A binder for this site on an archaeal YkgJ family cysteine cluster protein has to satisfy several kinds of chemistry at once. Hydrophobic side chains on the target's helices and strands need covering, a strand offers backbone hydrogen bonds, and acidic residues nearby need either water or a polar partner. The candidate is a 73-residue minibinder. All structures and effects on binding described here are computed predictions, with no laboratory measurement behind them.

Target sequence: MQLSERDMKRIESLGYDRNDFSIEVDGIRVLRNVDGRCFFLKGGRCTIYENRPLGCRLYPVVYDVERKRAAVHDFCPSAEEVPVSKIKRVERTLIKHIKDIYGFIP

Starting binder: GKTFEELLREELKKRFGLSDKEAKKVAEMFLKAFPKYRGSKKSEDRMREIISYWANSMVIEKDGGTMSLWFKF

This is the structural model for those sequences.
């Protein structure tokens, strides 16, 4: 999970050290994994759920690099359809988030 | 040594079970979105680390003969 500076500051405000929960990969801060799982995942639950990185909040809405649009990853067979109006709101938020991380839209 | 594209194609095949043709197509999609990697001068170990982190964020969909590359940002 890639982290904006806003994500970093929000998590730091909970008392975490940025070097404990993240690493820098090619100039981008990325949430650290422990044993192939999210740093904050304990007993199958996110210990910072109310303060999750924005990308975690937006899932299952993801970014399609060819169409430069939001897409919905239907991973669960029983997942309900996401309304179009919610997708558009989330798409604007996602695009802003990507710009905050990279300074451009890939 | 191997290029970033060659290492990326290896990981796509290994992690997502893609054919050679499919991995080439997805790697082209990635490099169009992130062209700075086309001429990477990083060590092979460093490139593999970067590729591993990117692959954790990838969703690859096949629909008929069409490939889609999505990211969980």

Every mutation is in the binder. Each mutant is made from the running best, initially the starting design, and compared with it.

## Lys36Tyr

Lys36, in a binder loop, forms a salt bridge with target Asp26. What happens with tyrosine in its place?

Result: Lys36Tyr is predicted to weaken binding, and lysine stays. The mutant cannot be placed reliably on the target, but a likely cost is the positive charge that complemented the aspartate.

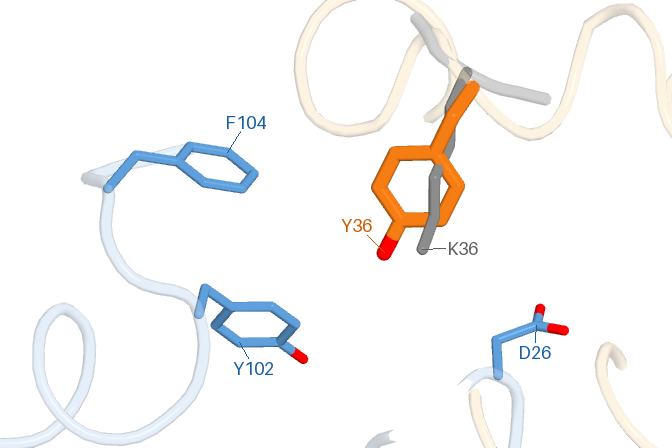
Lys36Tyr, with the old side chain in gray, the new one in orange, and target Asp26, Tyr102 and Phe104 in blue. These views use one predicted model apiece and draw its polar contacts as dashes; the text goes by what most predictions agree on, which may be fewer bonds.

## Ala33Val and Arg46Phe

Ala33 in the binder's second helix rests against target Val65 and Pro106, while Arg46 in the third grazes target Glu24, Val25 and Asp26. How do Ala33Val and Arg46Phe fare together?

Result: The modelled interface deteriorates sharply, leaving no dependable arrangement, and both mutations are dropped. Valine may crowd a tight spot, or the acidic patch may miss arginine; the pair cannot separate these explanations.

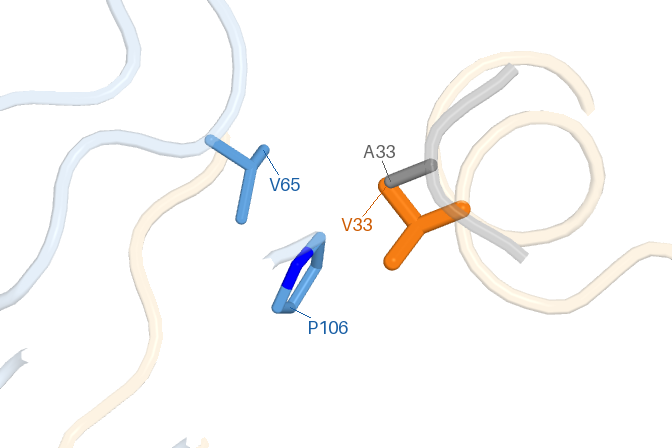
Ala33Val beside target Val65 and Pro106.

## Val59Thr

Val59, on the binder's first strand, lies against target His73. Can the similarly shaped threonine do the same job?

Result: Val59Thr is predicted to be very harmful, so valine remains. The binder's position becomes uncertain. Since threonine trades a methyl for a hydroxyl, this contact probably needs a nonpolar surface.

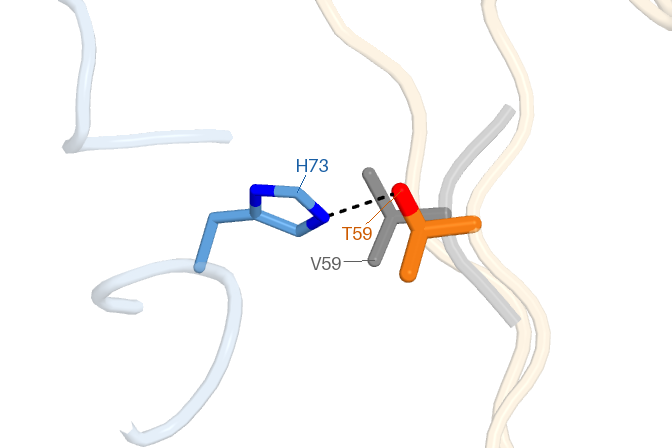
Val59Thr next to target His73.

## Trp70Val

On the binder's second strand, Trp70 covers target Val62, Asp64 and Ala71 and hydrogen-bonds to that aspartate. What does valine, a common strand residue, do here?

Result: Predicted binding weakens with Trp70Val, which is set aside. No trustworthy complex emerges, though valine is plausibly too short to span the patch.

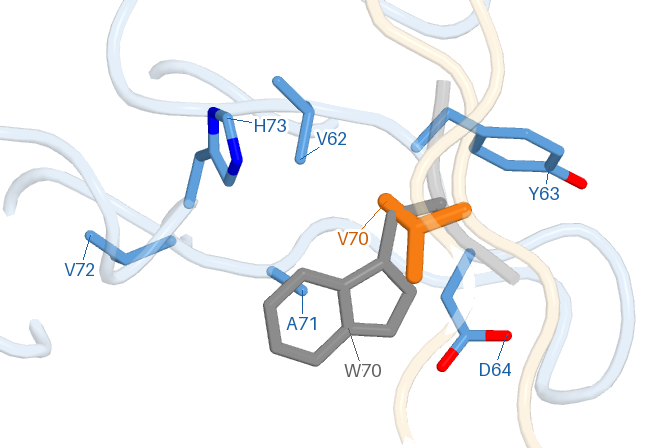
Trp70Val with target Val62, Asp64, Ala71 and their neighbors.

## Phe73Leu

The binder ends in Phe73, which contacts target Gln2, Tyr63, Ile98 and Tyr102 while its backbone hydrogen-bonds to target His97. How does the smaller leucine compare?

Result: Phe73Leu is predicted to weaken binding greatly and is not kept. The mutant has no well-defined position on the target, so its contacts cannot tell us why.

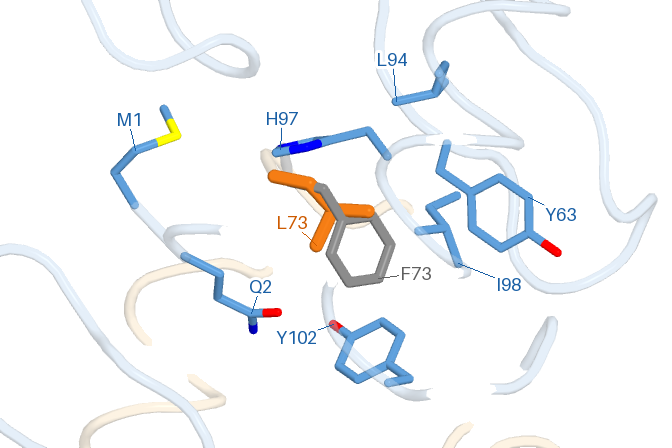
Phe73Leu among target Gln2, Tyr63, His97, Ile98 and Tyr102.

## Tyr53Phe and Lys72Phe

Tyr53 in the binder's third helix touches target Ile23, Val25 and Val30, and Lys72 in its tail touches target Tyr59. What if both become phenylalanine?

Result: The pair is predicted to be harmless, but the running best stands. Of the former partners at position 53, only Val30 remains, while binder Phe72 reaches target Tyr59, Val62 and His73. A loss at one site may offset a gain at the other.

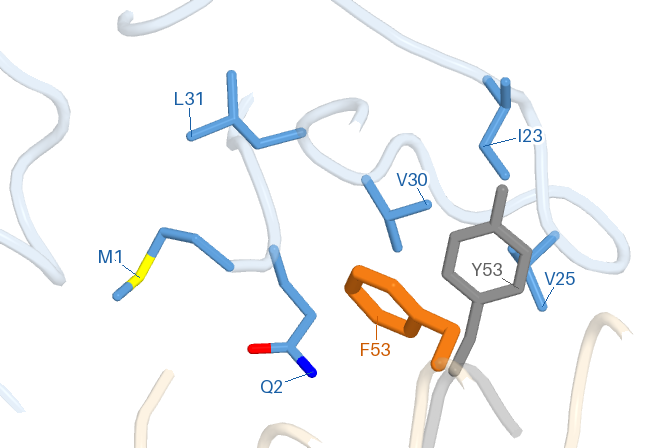
Tyr53Phe near target Ile23, Val25 and Val30.

## Glu61Asp

Glu61, on the binder's first strand, only brushes target His73. Does shortening it to aspartate matter?

Result: The modelled interface holds level, and Glu61Asp is not adopted. Asp61 has no consistent partner, and a new hydrogen bond from binder Ser68 to target Arg67 brings no evident benefit. Position 61 seems peripheral.

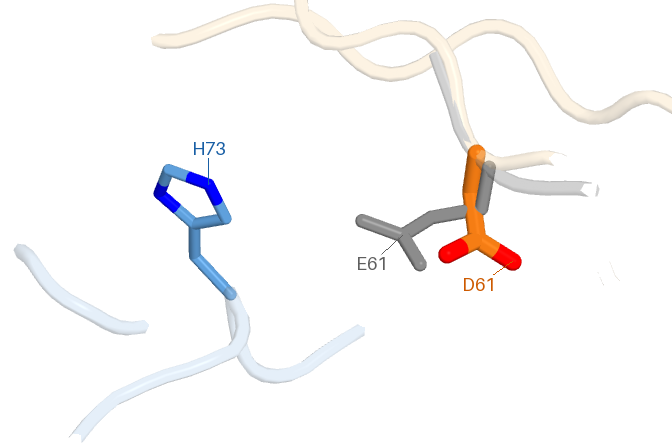
Glu61Asp alongside target His73.

## Asn56Asp

Asn56 in the binder's third helix makes glancing contact with target Asn33. What does a negative charge do here?

Result: Asn56Asp leaves predicted binding about the same, and asparagine stays. The contact remains marginal, probably too slight for the charge to count.

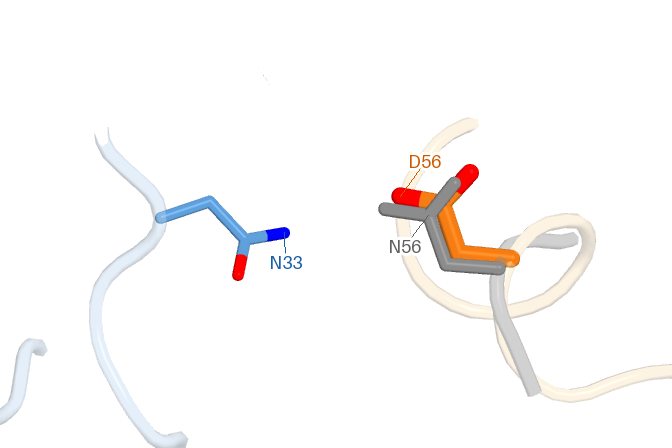
Asn56Asp opposite target Asn33.

## Phe34Met

Phe34, in the loop after the binder's second helix, sits against target Tyr102 and Pro106. Can flexible, hydrophobic methionine stand in?

Result: Phe34Met is predicted to be severely harmful and is discarded. The complex is too uncertain to inspect, but a rigid aromatic face likely suits the tyrosine and proline rings better than a mobile chain does.

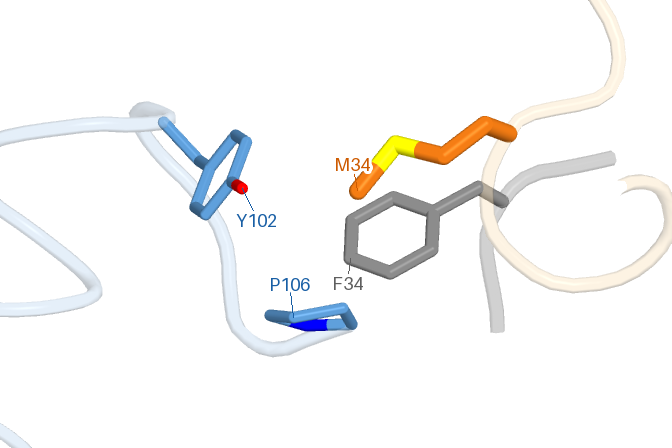
Phe34Met against target Tyr102 and Pro106.

## Trp70Phe

Binder Trp70 spans target Val62, Asp64 and Ala71, with a hydrogen bond to Asp64. What happens with a single aromatic ring?

Result: Trp70Phe is predicted to be harmless, though tryptophan is retained. Phenylalanine loses the hydrogen bond, keeps the packing and adds target Tyr63. Elsewhere, binder Phe34 meets target Phe104, and binder Glu61 approaches the like-charged target Asp74. Set beside Trp70Val, this suggests that broad coverage matters more than the hydrogen bond.

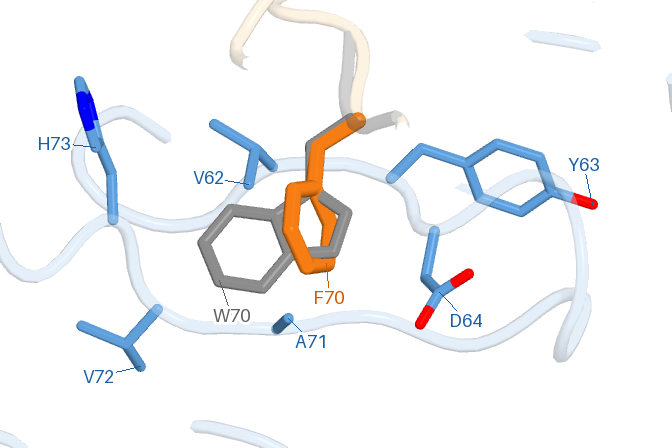
Trp70Phe over target Val62, Tyr63, Asp64 and Ala71.

## Tyr53Met and Met67Ser

Binder Tyr53 leans on target Ile23, Val25 and Val30, while Met67 on the binder's second strand skims target Glu66. What follows from combining Tyr53Met with Met67Ser?

Result: Predicted binding hardly shifts, and the pair is not carried forward. Met53 contacts target Val25, Ile28 and Val30; Ser67 has no lasting partner. Binder Glu49 replaces binder Ile50 against target Val25, and a hydrogen bond from binder Ser57 replaces binder Trp54's contact with target Gln2. Binder Lys42 loses its salt bridge to target Asp26. These exchanges appear to balance.

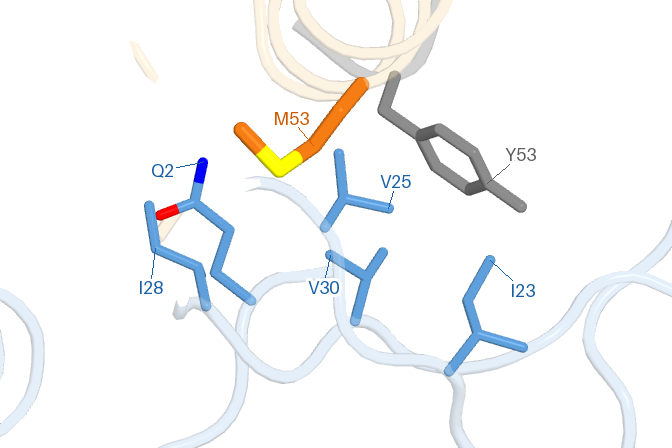
Tyr53Met facing target Ile23, Val25, Ile28 and Val30.

## Phe34Thr and Tyr37His

Within one binder loop, Phe34 contacts target Tyr102 and Pro106, and Tyr37 both touches and hydrogen-bonds to target Asp26. How does the loop take Phe34Thr with Tyr37His?

Result: The modelled interface deteriorates badly, with no settled placement, and neither mutation stays. Given Phe34Met, losing the phenyl ring could be explanation enough, but histidine's share is unknown.

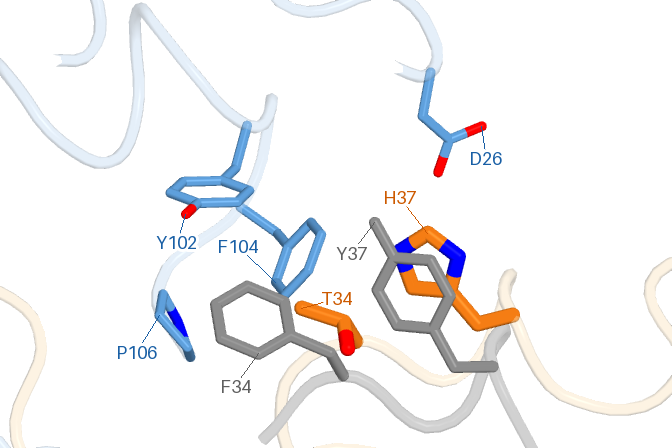
Phe34Thr and Tyr37His with target Asp26, Tyr102, Phe104 and Pro106.

## Met29Glu

Met29 in the binder's second helix lies against target Glu66. What if it too becomes glutamate?

Result: Met29Glu is predicted to be neutral, and methionine is kept. The two negative charges sit close together, so perhaps surrounding water screens their repulsion.

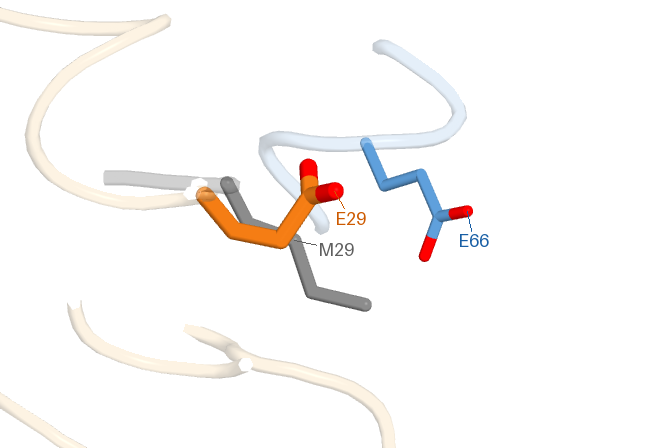
Met29Glu beside target Glu66.

## Phe73Val

The binder's terminal Phe73 touches target Gln2, Tyr63, Ile98 and Tyr102, with a backbone hydrogen bond to target His97. How does compact valine do?

Result: Phe73Val is predicted to strengthen binding, and this mutant becomes the running best. Val73 keeps the hydrogen bond and nestles against target His97 and Ile98. Binder Phe34 gains target Phe104, binder Trp54 trades target Gln2 for Ile28, and binder Ala33 leaves target Val65. Smaller size alone cannot be the reason, given leucine's showing. Valine's branching close to the backbone may fit the target helix and let neighbors resettle.

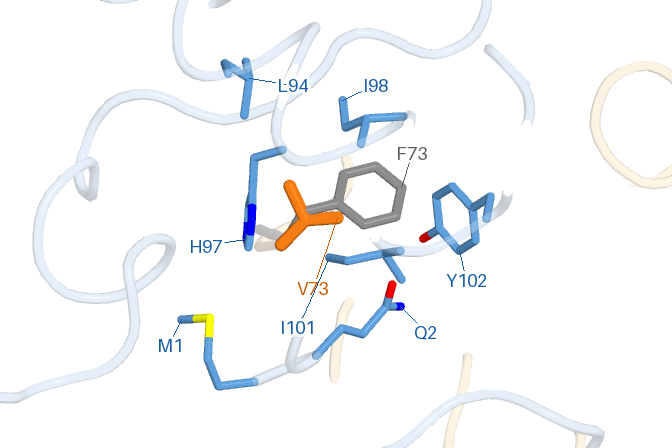
Phe73Val near target Gln2, His97, Ile98 and Tyr102.

## Ala33Thr and Lys42Leu

Binder Ala33 now touches target Pro106, and Lys42 in a binder loop forms a salt bridge with target Asp26. What do Ala33Thr and Lys42Leu do together?

Result: The pair is predicted to weaken binding drastically and is rejected. With the binder's placement unresolved, either crowding at position 33 or the lost charge could be responsible.

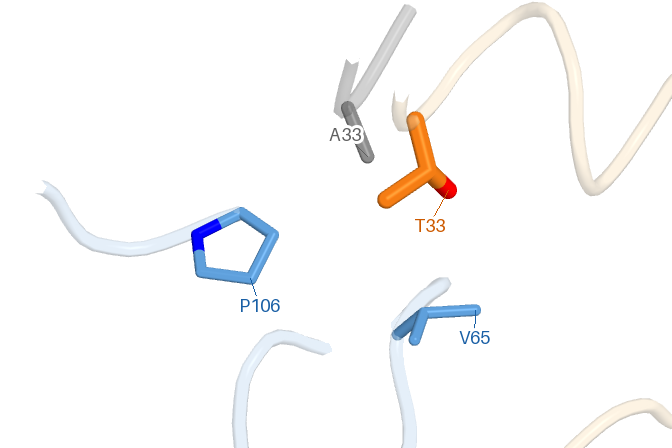
Ala33Thr next to target Val65 and Pro106.

## Phe71Leu

Phe71, on the binder's second strand, pairs its backbone with that of target Tyr63 and contacts target Val65. What changes with leucine?

Result: The modelled interface improves greatly, and Phe71Leu joins Phe73Val in the running best. Leu71 keeps the same hydrogen bond and packing partner, so the contacts do not explain the gain. Leucine may simply fit more easily beside the paired strands.

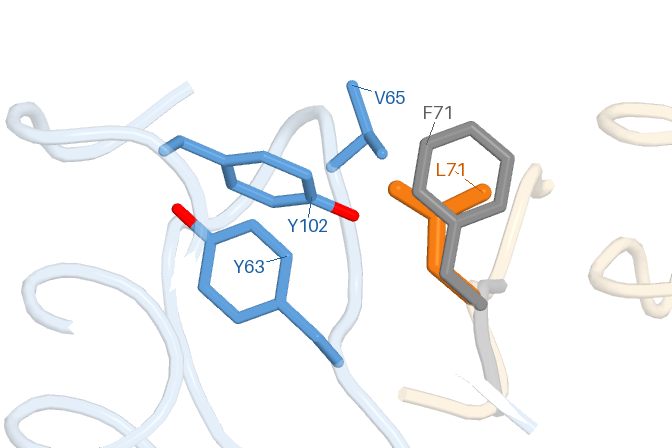
Phe71Leu with target Tyr63, Val65 and Tyr102.

## Leu71Val

Binder Leu71 reaches target Val65 and shares a backbone hydrogen bond with target Tyr63. What if it is trimmed to valine?

Result: Leu71Val is predicted to be harmful, so leucine stays. The hydrogen bond survives but the Val65 contact disappears, suggesting that valine lacks the reach.

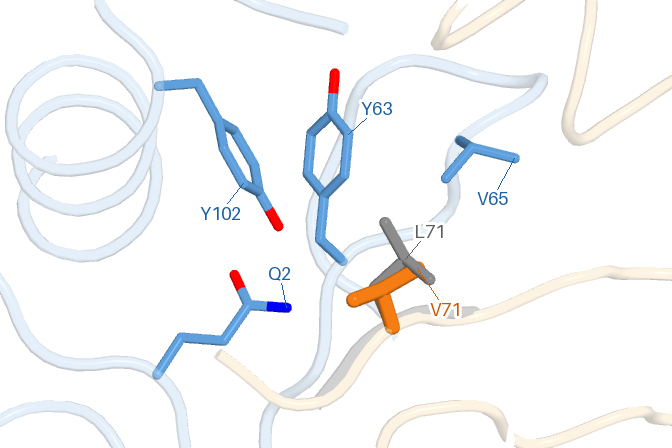
Leu71Val near target Gln2, Tyr63, Val65 and Tyr102.

## Val73Phe

Binder Val73 sits against target His97 and Ile98, its backbone hydrogen-bonded to the histidine. With leucine now at position 71, how does restoring phenylalanine work out?

Result: Val73Phe is predicted to weaken binding substantially, and valine remains. The ring again contacts target Gln2, Tyr63, Ile98 and Tyr102, but the His97 hydrogen bond is gone. Binder Tyr53 gains target Val30, while binder Trp54 loses target Ile28. The bulky ring may seat the binder less favorably despite its wider reach.

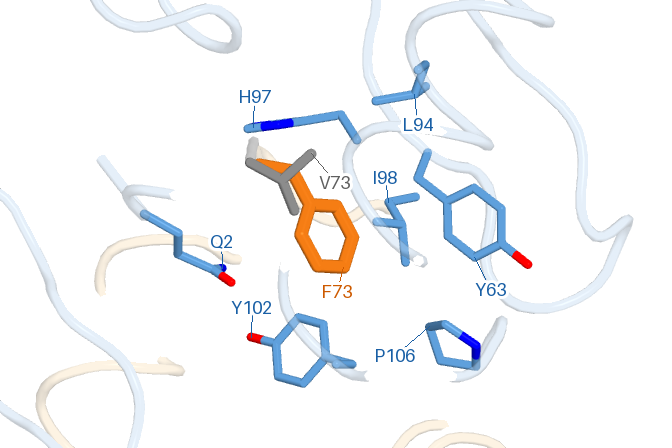
Val73Phe among target Gln2, Tyr63, His97, Ile98 and Tyr102.

## Tyr53Met and Val59Ile

In the running best, binder Tyr53 touches target Ile23 and Val25, and binder Val59 touches target His73. What comes of pairing Tyr53Met with Val59Ile?

Result: The pair is predicted to be helpful, and both enter the running best. Met53 contacts target Val25, Ile28 and Val30, while Ile59 stays against His73. Binder Glu49 gains target Val25, and binder Val73 loses its packing with target His97. Methionine may mold to the hydrophobic patch, and isoleucine adds nonpolar surface. Neither was tested alone, so neither gets separate credit.

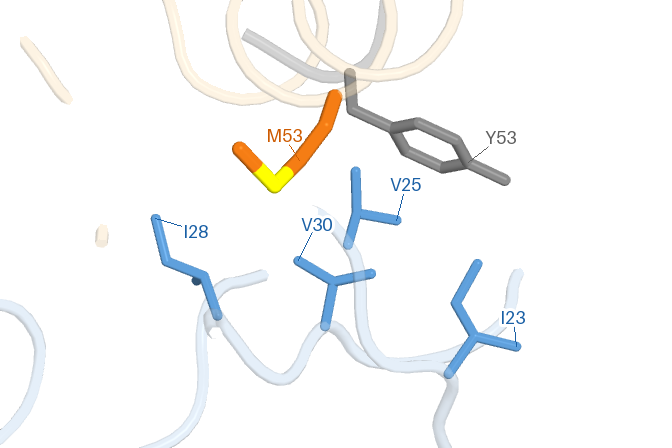
Tyr53Met beside target Ile23, Val25, Ile28 and Val30.

## The overall best

The best design carries Tyr53Met, Val59Ile, Phe71Leu and Phe73Val. Its interface is modelled with confidence, and its predicted binding is far better than that of the start.

Final binder: GKTFEELLREELKKRFGLSDKEAKKVAEMFLKAFPKYRGSKKSEDRMREIISMWANSMIIEKDGGTMSLWLKV

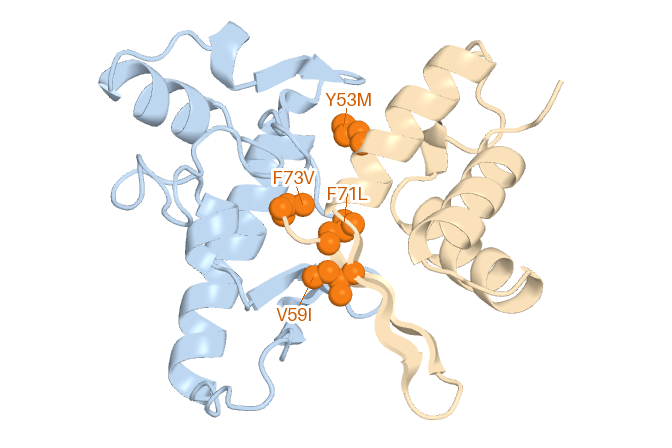
The whole final complex, with the target in pale blue, the binder in pale orange and the side chains that differ from the start as orange spheres.

## What this target wants

The predictions favor a binder strand whose residues 69 and 71 make backbone hydrogen bonds with target Val65 and Tyr63. Along it, position 70 does best with an aromatic ring, and position 71 prefers leucine to phenylalanine or valine. At the binder's tip, valine at 73 suits the target helix around His97 and Ile98 better than phenylalanine or leucine.

Elsewhere on the binder, they favor phenylalanine at 34 against target Tyr102, Phe104 and Pro106, and lysine at 36 opposite target Asp26. Position 59 wants a branched nonpolar side chain beside target His73, and isoleucine there works well together with methionine at 53, which covers target Val25, Ile28 and Val30. Binder positions 29, 56 and 61 tolerate the acidic replacements tried.

The changes to avoid are removing the ring at 34 or 70, removing the charge at 36, and putting a hydroxyl at 59. Alanine is the safer choice at 33, although larger residues were only tried there alongside other mutations.